Side chains at the interface of a DUF5655 minibinder

A tryptophan on a helix is the landmark of this site on the DUF5655 domain-containing protein from Actinomycetes. Valines and glutamates follow it along the helix, and a strand arginine and a loop serine lie nearby. Our binder is a 90-residue minibinder that meets this surface mainly with its strands.

The target sequence: MTGDRQWGRAVRLVEHLESLDGVKRKGTSAVPAWYVHNRLVARAESAERWIVRCPFDLRETLLREHPETFGVRPRLEAHTKVEAYPQEGDLDAICRAIDAAWEMQQPR

The starting binder: MSEERRKALRAAIKELAKAKSDKELAERVLKIVNEFLVEEKPLKSKSGKPISIVALEDPKEGILYVARMENGEVVLISFFASEAFKGENQ

Structure prediction before any mutation:
């Protein structure tokens, strides 16, 4: 049943985030967001579009190497964030971007 | 699990949309997990805290509920609605 695999994509990302050291879920149940050290790691704006914190140089690499998985709408261009598309994208790539977001938000 | 139990499980999950607060949702999810012995997936966290995840799927409405469990209690719930989550077993 092809629809059942779409469930697993969202579950996989939540599992990954909930396993990260120091991560706390904030936001609402419907629009959850994950923070570490009170800094955003990722937010699920919808099942289809997540926002992941991302340094500009990594964002450029992700957009080039995984154009089906990541995007940046014009209003995000000046912010260290990248859009991720869990339903059609490469979940391993999204999890790696989440790991980088977690690293980005660590104190020195 | 019997077909009758599976049907009861799906009906109970469908009723989750009627919860009027996150607290009520968490209480209802916990009852479902315990009554139907829903599989909990243990997670390895870098902090060493024992946590697990439970996923409850409503394919008719296209809603996925993901609950974080600690010490047999629902601590937090996230839910996701999508047409992509709808199935053929309505």
């Amino acid at each position: 049943m092809t629809g059942d695999r779409q469930w697993g994509r969202a579950v996989r990302l939540v599992e990954h985030l909930e396993s990260l050291d120091g991560v706390k879920r904030k936001g609402t149940s419907a629009v959850p967001a994950w923070y570490v050290h009170n800094r955003l790691v990722a937010r699920a704006e919808s099942a289809e579009r997540w926002i992941v914190r991302c340094p500009f140089d990594l964002r450029e690499t992700l957009l080039r190497e995984h154009p089906e998985t990541f995007g940046v709408r014009p209003r995000l261009e000046a912010h260290t964030k990248v859009e991720a598309y869990p339903q059609e994208g490469d979940l391993d790539a999204i999890c790696r971007a989440i790991d980088a977001a977690w690293e980005m938000q660590q104190p020195r | 699990m019997s077909e009758e139990r599976r049907k009861a499980l799906r009906a109970a999950i469908k009723e989750l949309a009627k919860a009027k607060s996150d607290k009520e949702l968490a209480e209802r999810v916990l009852k479902i997990v315990n009554e139907f012995l829903v599989e909990e997936k243990p997670l390895k966290s870098k902090s060493g805290k024992p946590i697990s995840i439970v996923a409850l799927e409503d394919p008719k409405e296209g809603i996925l509920y993901v609950a974080r469990m600690e010490n047999g209690e629902v601590v937090l719930i996230s839910f996701f609605a999508s047409e992509a989550f709808k199935g053929e077993n309505q």

All structures and outcomes here are computed predictions about the interface, not measurements. Every mutation is in the binder, and each design is compared with its parent, the best design up to that point.

1. Suppose we mutate serine 47 to lysine. What happens to binding? Result: It probably weakens greatly. In the parent, this loop serine has no steady contact with the target, yet with lysine the binder cannot be placed reliably. The contacts do not explain why, though the loop may need a small residue. We keep serine.

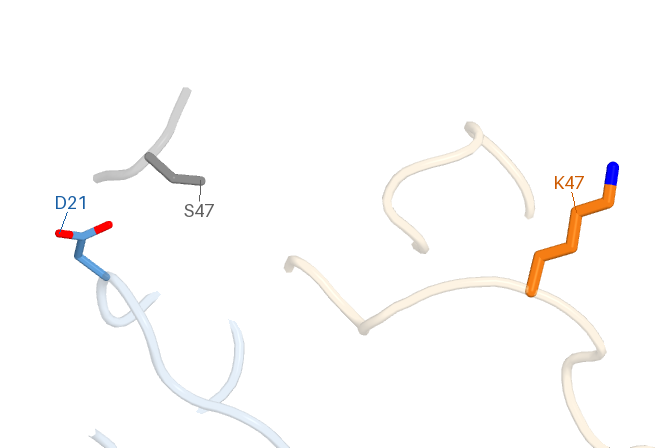
Serine 47 to lysine, laid onto the parent's pose near target Asp21, with the old side chain gray, the new one orange and the target blue. In every panel, a dashed line is a polar contact in that particular model; the discussion ignores those that don't recur across predictions.

2. Would you rate glutamate 57 to proline as positive, negative or null for affinity? Result: Strongly negative, most likely. Binder Glu57 rests against target Trp7, close to the like charge of target Asp4. Proline removes that charge, but no dependable complex emerges. It lacks a backbone NH and restricts the chain, so it plausibly distorts the binder's second strand. The parent stays.

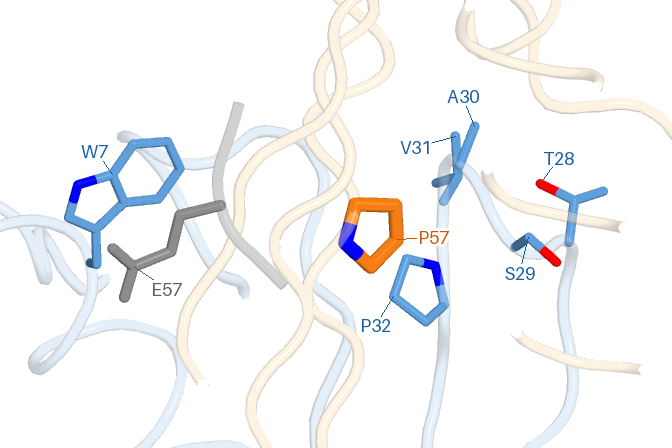
Glutamate 57 to proline, laid onto the parent's pose, with target Trp7 and Thr28 through Pro32.

3. What happens to affinity when we change leucine 43 to asparagine? Result: Predicted affinity falls sharply. From the binder's first strand, Leu43 lies against target Glu15, and with asparagine the binding arrangement becomes uncertain. Remember that glutamate has a hydrocarbon stem below its charge, which leucine may cover better than a polar amide can. Leucine remains.

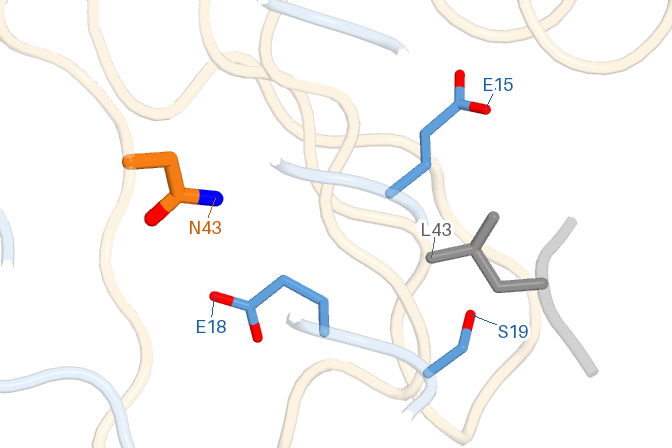
Leucine 43 to asparagine, laid onto the parent's pose, with target Glu15, Glu18 and Ser19.

4. Is it true that lysine 44 to arginine, together with leucine 64 to valine, leaves binding unaffected? Result: No, binding is predicted to drop steeply. Either residue at binder position 44 only grazes target Ser19. On the third strand, Leu64 spans target Trp7 and Val11, whereas the shorter valine reaches only Trp7. The binder shifts, and its Arg68 loses a hydrogen bond to the backbone of target Glu18. Valine is the likelier cause, but the pair cannot prove it. Neither is kept.

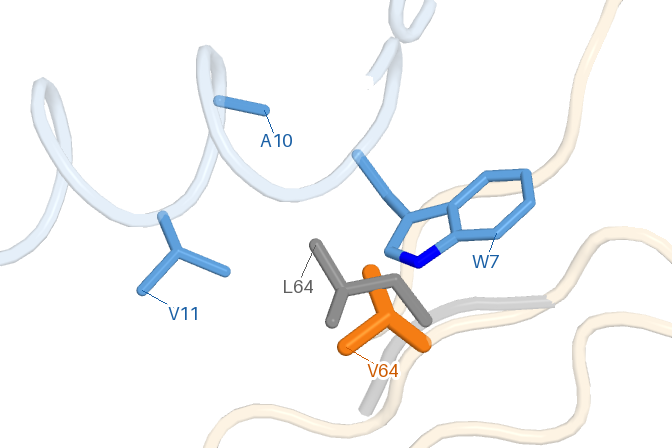
Leucine 64 to valine, with target Trp7, Ala10 and Val11.

5. How do isoleucine 77 to valine and phenylalanine 79 to valine change affinity? Result: They probably raise it. Both sit on the binder's fourth strand and retain their backbone hydrogen bonds, position 77 to target Arg25 and Ser29, and position 79 to Ser29. Val79 still touches Ser29 but gives up target Ala30, while binder Asp22 now settles against Ser29 and bonds to its backbone. Smaller side chains may let the target loop fit more closely, though we cannot divide the credit. This design becomes the parent.

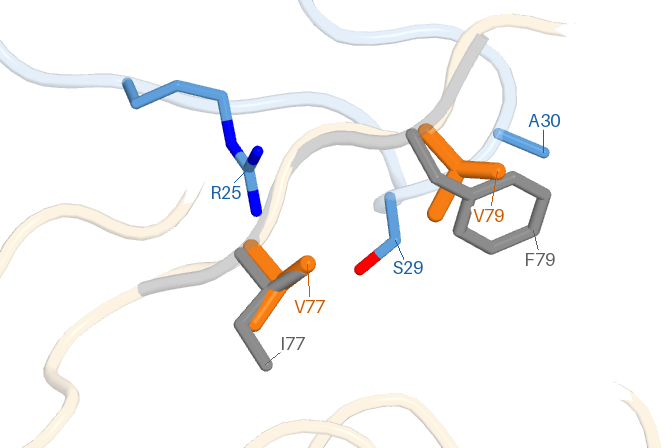
Isoleucine 77 to valine and phenylalanine 79 to valine, with target Arg25, Ser29 and Ala30.

6. Suppose we mutate serine 47 to tyrosine. What becomes of binding? Result: It likely becomes much weaker. The serine still has no steady partner, and tyrosine leaves the binder without a trustworthy placement. A charged and an aromatic replacement now fare alike, which suggests a limit set by size or loop shape. Serine stays.

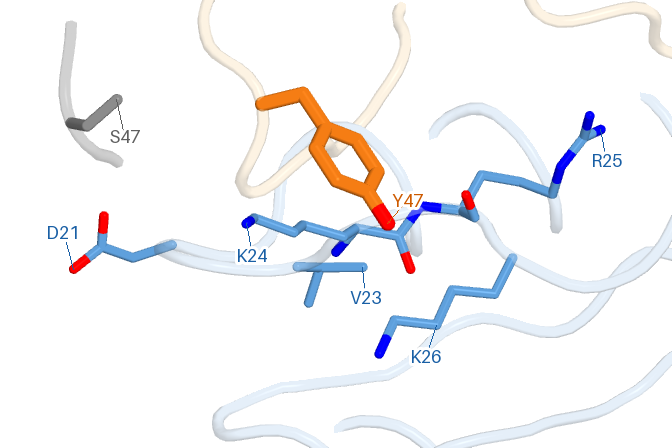
Serine 47 to tyrosine, laid onto the parent's pose, with target Asp21 and Val23 through Lys26.

7. Is glycine 62 to valine, paired with leucine 64 to isoleucine, positive, negative or null for affinity? Result: Very negative, most likely. On the parent's third strand, Gly62 makes no lasting target contact, while Leu64 meets target Trp7 and Val11. The new complex is too uncertain for us to read its contacts. Both replacements branch next to the backbone and might crowd their neighbors, so either could be responsible. We keep the parent.

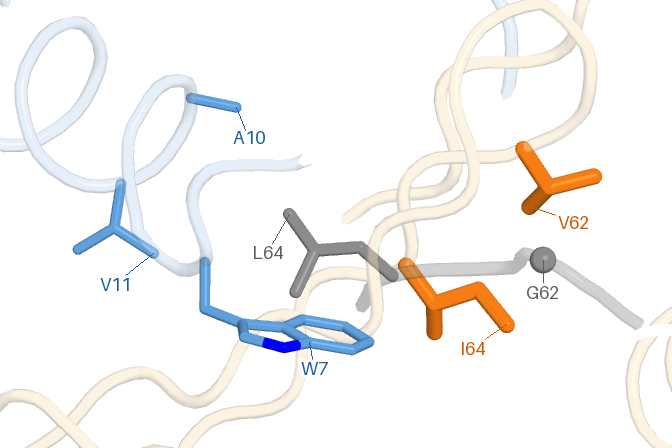
Glycine 62 to valine and leucine 64 to isoleucine, with target Trp7, Ala10 and Val11.

8. What happens to affinity when we change leucine 76 to phenylalanine? Result: Computed affinity holds about steady. Leu76, on the binder's fourth strand, leans on target Arg25, and the ring extends that contact to target Glu18. Touching more of these flexible, charged side chains apparently adds little, and leucine is retained.

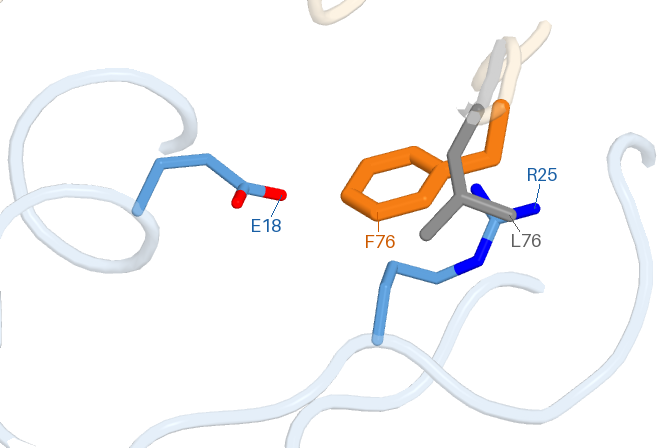
Leucine 76 to phenylalanine, with target Glu18 and Arg25.

9. Is it true that glutamate 57 to tyrosine leaves binding unaffected? Result: No, binding is expected to rise. Both side chains lie against target Trp7. Elsewhere, binder Leu43 gains contact with target Glu18, and binder Val77 loses its hydrogen bond to target Ser29. The benefit could come from adding a ring or from removing a charge beside the tryptophan, and this comparison cannot tell us which. Tyr57 is carried forward.

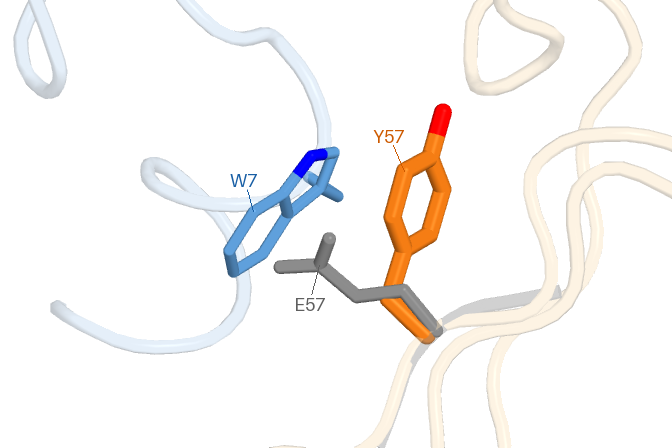
Glutamate 57 to tyrosine, with target Trp7.

10. How do tyrosine 57 to proline and glutamate 73 to lysine change affinity? Result: They probably lower it a great deal. Proline still touches target Trp7, and neither residue at binder position 73 steadily engages the target. Yet the binder's contacts rearrange: Leu76 and Ser78 let go of target Arg25, and Ser82 of target Gln87, while Leu76, Val77 and Phe80 meet target Ser29, Trp34 and Ala44, respectively. Strand distortion by proline would fit design 2, although the charge reversal may contribute. Both are dropped.

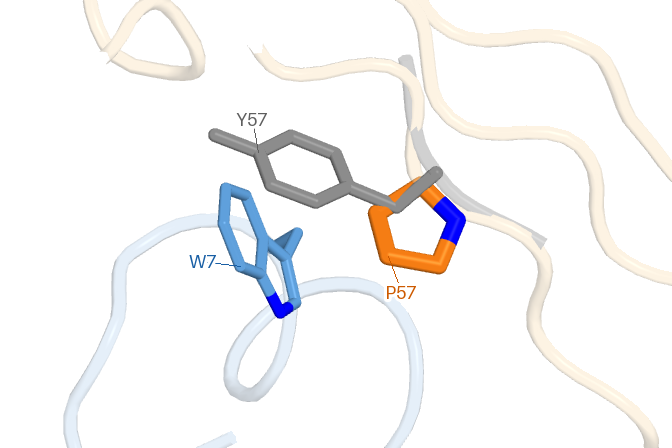
Tyrosine 57 to proline, with target Trp7.

11. Suppose we introduce leucine 25 to tyrosine and serine 78 to tryptophan. What happens to binding? Result: It probably weakens severely. On the binder's second helix, tyrosine firms up a marginal contact with target Ser29. Binder Ser78 hydrogen-bonds to target Arg25 and touches Pro32, whereas tryptophan spreads over both and onto target Val14, Glu18 and Trp34. However, the serine's bond disappears, as does the one from the backbone of binder Val77 to Arg25. Val77 bonds to Ser29 instead, and binder Asp22 no longer nestles against that serine. Added bulk seems a poor trade for the bonds to the arginine, though neither mutation is tested alone. The parent stands.

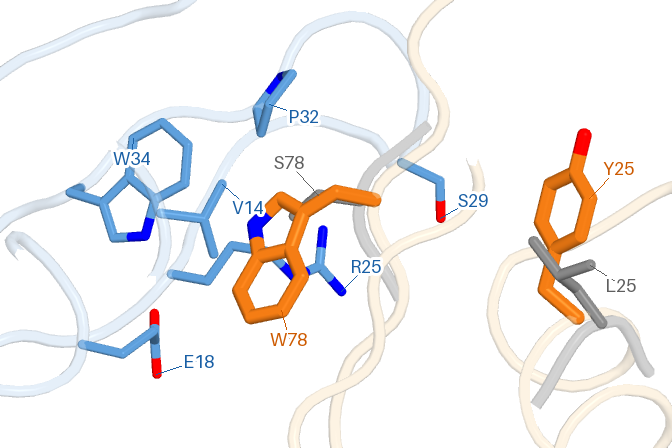
Leucine 25 to tyrosine and serine 78 to tryptophan, with target Val14, Glu18, Arg25, Ser29, Pro32 and Trp34.

12. With Tyr57 now in the parent, would you rate leucine 76 to phenylalanine as positive, negative or null? Result: Null, most likely. The ring again reaches target Glu18 as well as leucine's partner Arg25, and binder Val77 recovers its backbone bond to target Ser29. These additions bring no clear predicted benefit, so leucine stays.

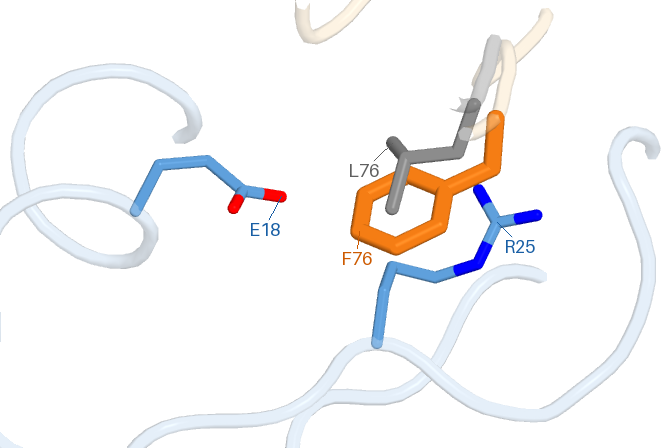
Leucine 76 to phenylalanine, beside target Glu18 and Arg25.

13. What happens to affinity when we change phenylalanine 85 to isoleucine? Result: Modelled affinity plunges. From a binder loop, Phe85 fits against target Gln6, Trp7 and Ala47, and with isoleucine no convincing complex forms. Both residues are hydrophobic, so we infer that the ring's reach and flat shape matter. Phenylalanine remains.

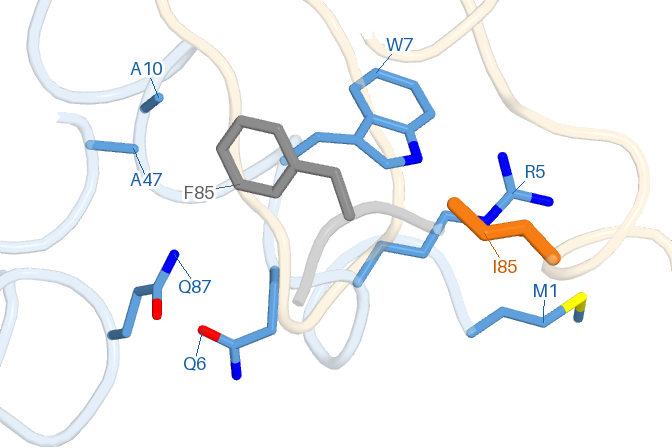
Phenylalanine 85 to isoleucine, laid onto the parent's pose, with target residues including Gln6, Trp7 and Ala47.

14. Is it true that isoleucine 51 to phenylalanine leaves binding unaffected? Result: No, predicted binding rises. Ile51, on the binder's second strand, hardly reaches target Glu18, but phenylalanine lies against both Glu18 and Ser19. New hydrogen bonds form nearby, from binder Ser45 and the Ser47 backbone to target Asp21, and between the backbones of binder Lys46 and target Ser19. Although binder Leu43 loses touch with Glu18, the ring appears to help seat the loop at the end of the target helix. This is the new parent.

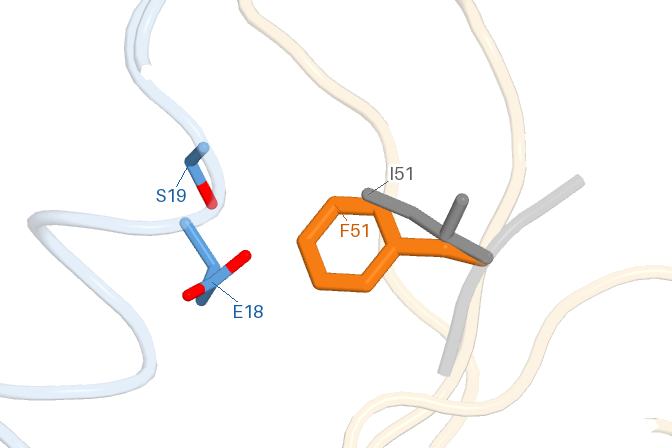
Isoleucine 51 to phenylalanine, with target Glu18 and Ser19.

15. How does phenylalanine 51 to histidine change affinity? Result: It probably lowers it. Histidine exchanges the packing against target Glu18 and Ser19 for a hydrogen bond to the Glu18 backbone. Binder Ser45 and Lys46 lose their bonds to target Asp21 and Ser19, and binder Leu76 parts from Glu18. A smaller, polar ring seems to support this region less well, so we keep phenylalanine.

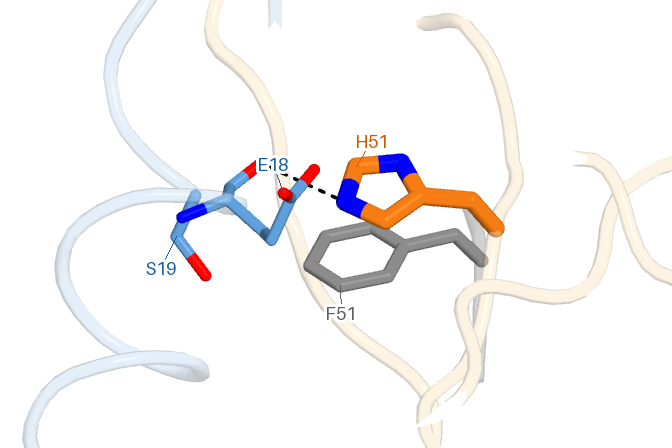
Phenylalanine 51 to histidine, with target Glu18 and Ser19.

16. Suppose we mutate tyrosine 57 to alanine. What happens to binding? Result: Probably little change at all. Even alanine maintains the contact with target Trp7. The gain in design 9 therefore seems to owe more to removing glutamate than to adding a ring. The parent keeps its tyrosine.

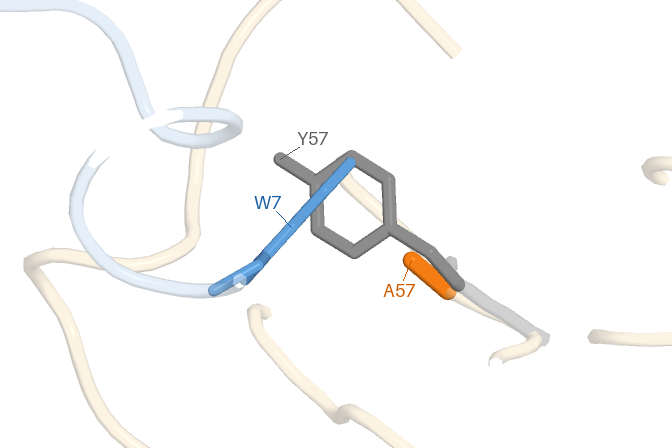
Tyrosine 57 to alanine, with target Trp7.

17. Is aspartate 22 to glutamate, combined with tyrosine 57 to leucine, positive, negative or null for affinity? Result: Most likely null. From the binder's second helix, Glu22 preserves aspartate's contacts with target Ser29 and adds a salt bridge to target Arg25. Leucine takes tyrosine's place against target Trp7, and binder Glu88 picks up target Arg5 and Gln6. Water competes for such polar partners, which may be why the additions count for little. Neither mutation is adopted.

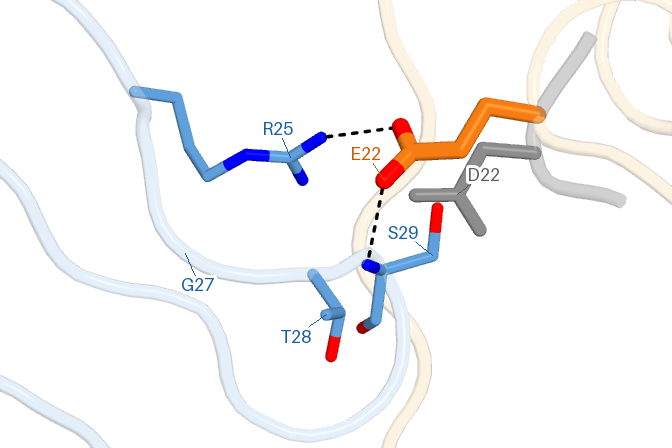
Aspartate 22 to glutamate, with target Arg25, Gly27, Thr28 and Ser29.

18. What happens to affinity with alanine 55 to isoleucine and leucine 64 to valine? Result: Predicted affinity falls. Ala55, on the binder's second strand, only brushes target Trp7 and Val11. Isoleucine engages both, while valine at binder position 64 again loses Val11. Binder Val38, Glu39 and Phe85 gain contacts with target Trp7, Thr2 and Gln87, respectively, but binder Asp22 loses part of its hold on target Ser29. Isoleucine may partly fill the space leucine leaves, though we cannot separate the effects. The parent is retained.

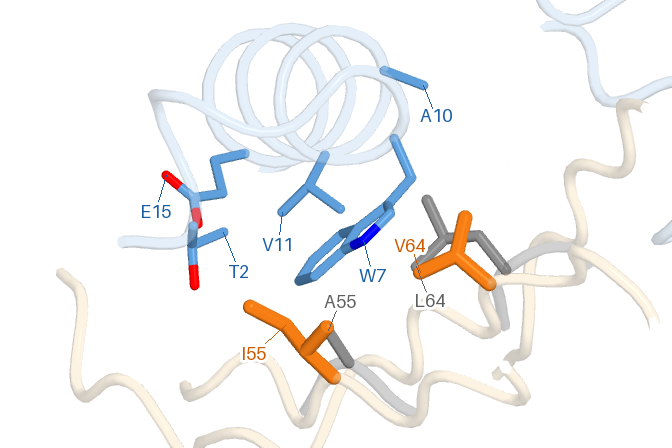
Alanine 55 to isoleucine and leucine 64 to valine, with target Thr2, Trp7, Ala10, Val11 and Glu15.

Design 14 is the best of the series, with a confidently modelled interface and far better predicted binding than the start. It carries isoleucine 51 to phenylalanine, glutamate 57 to tyrosine, isoleucine 77 to valine and phenylalanine 79 to valine.

Its sequence: MSEERRKALRAAIKELAKAKSDKELAERVLKIVNEFLVEEKPLKSKSGKPFSIVALYDPKEGILYVARMENGEVVLVSVFASEAFKGENQ

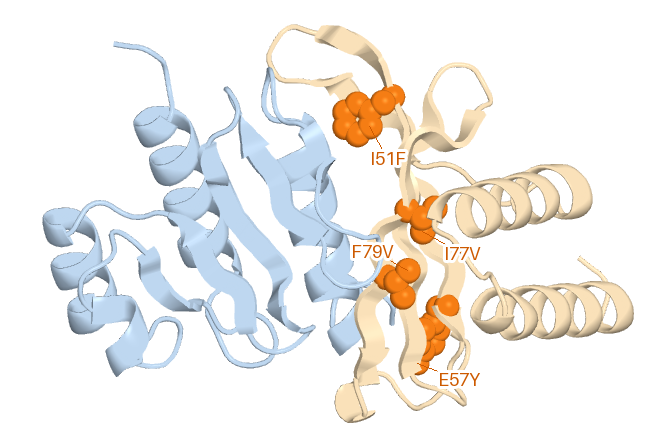
The whole final complex, with the target pale blue, the binder pale orange and the side chains that differ from the start as orange spheres.

So what does this target want from a binder? Along its helix, the predictions favor well-fitted hydrophobic side chains: binder Phe85 beside target Trp7, Leu43 against target Glu15, and Phe51 over target Glu18 and Ser19. Binder Leu64 bridges target Trp7 and Val11, and every design replacing it fares worse, though always alongside another mutation. Binder position 57 accepts uncharged residues as different as alanine and tyrosine. Binder Val66 and Phe80 cover target Val14, and binder Lys41 and Arg68 form salt bridges with target Glu15 and Glu18, but no mutation tests them.

Around target Arg25 and Ser29, the predictions favor compact side chains and hydrogen bonds, supplied by binder Asp22, Ser78 and the paired valines at 77 and 79. They also favor a small serine at binder position 47, near target Asp21. They argue against proline or glutamate at binder position 57, polar replacements at 43 and 51, losing the ring at 85, and bulk at 47 and possibly 78. In these models, touching more of the target is not enough to make a design better.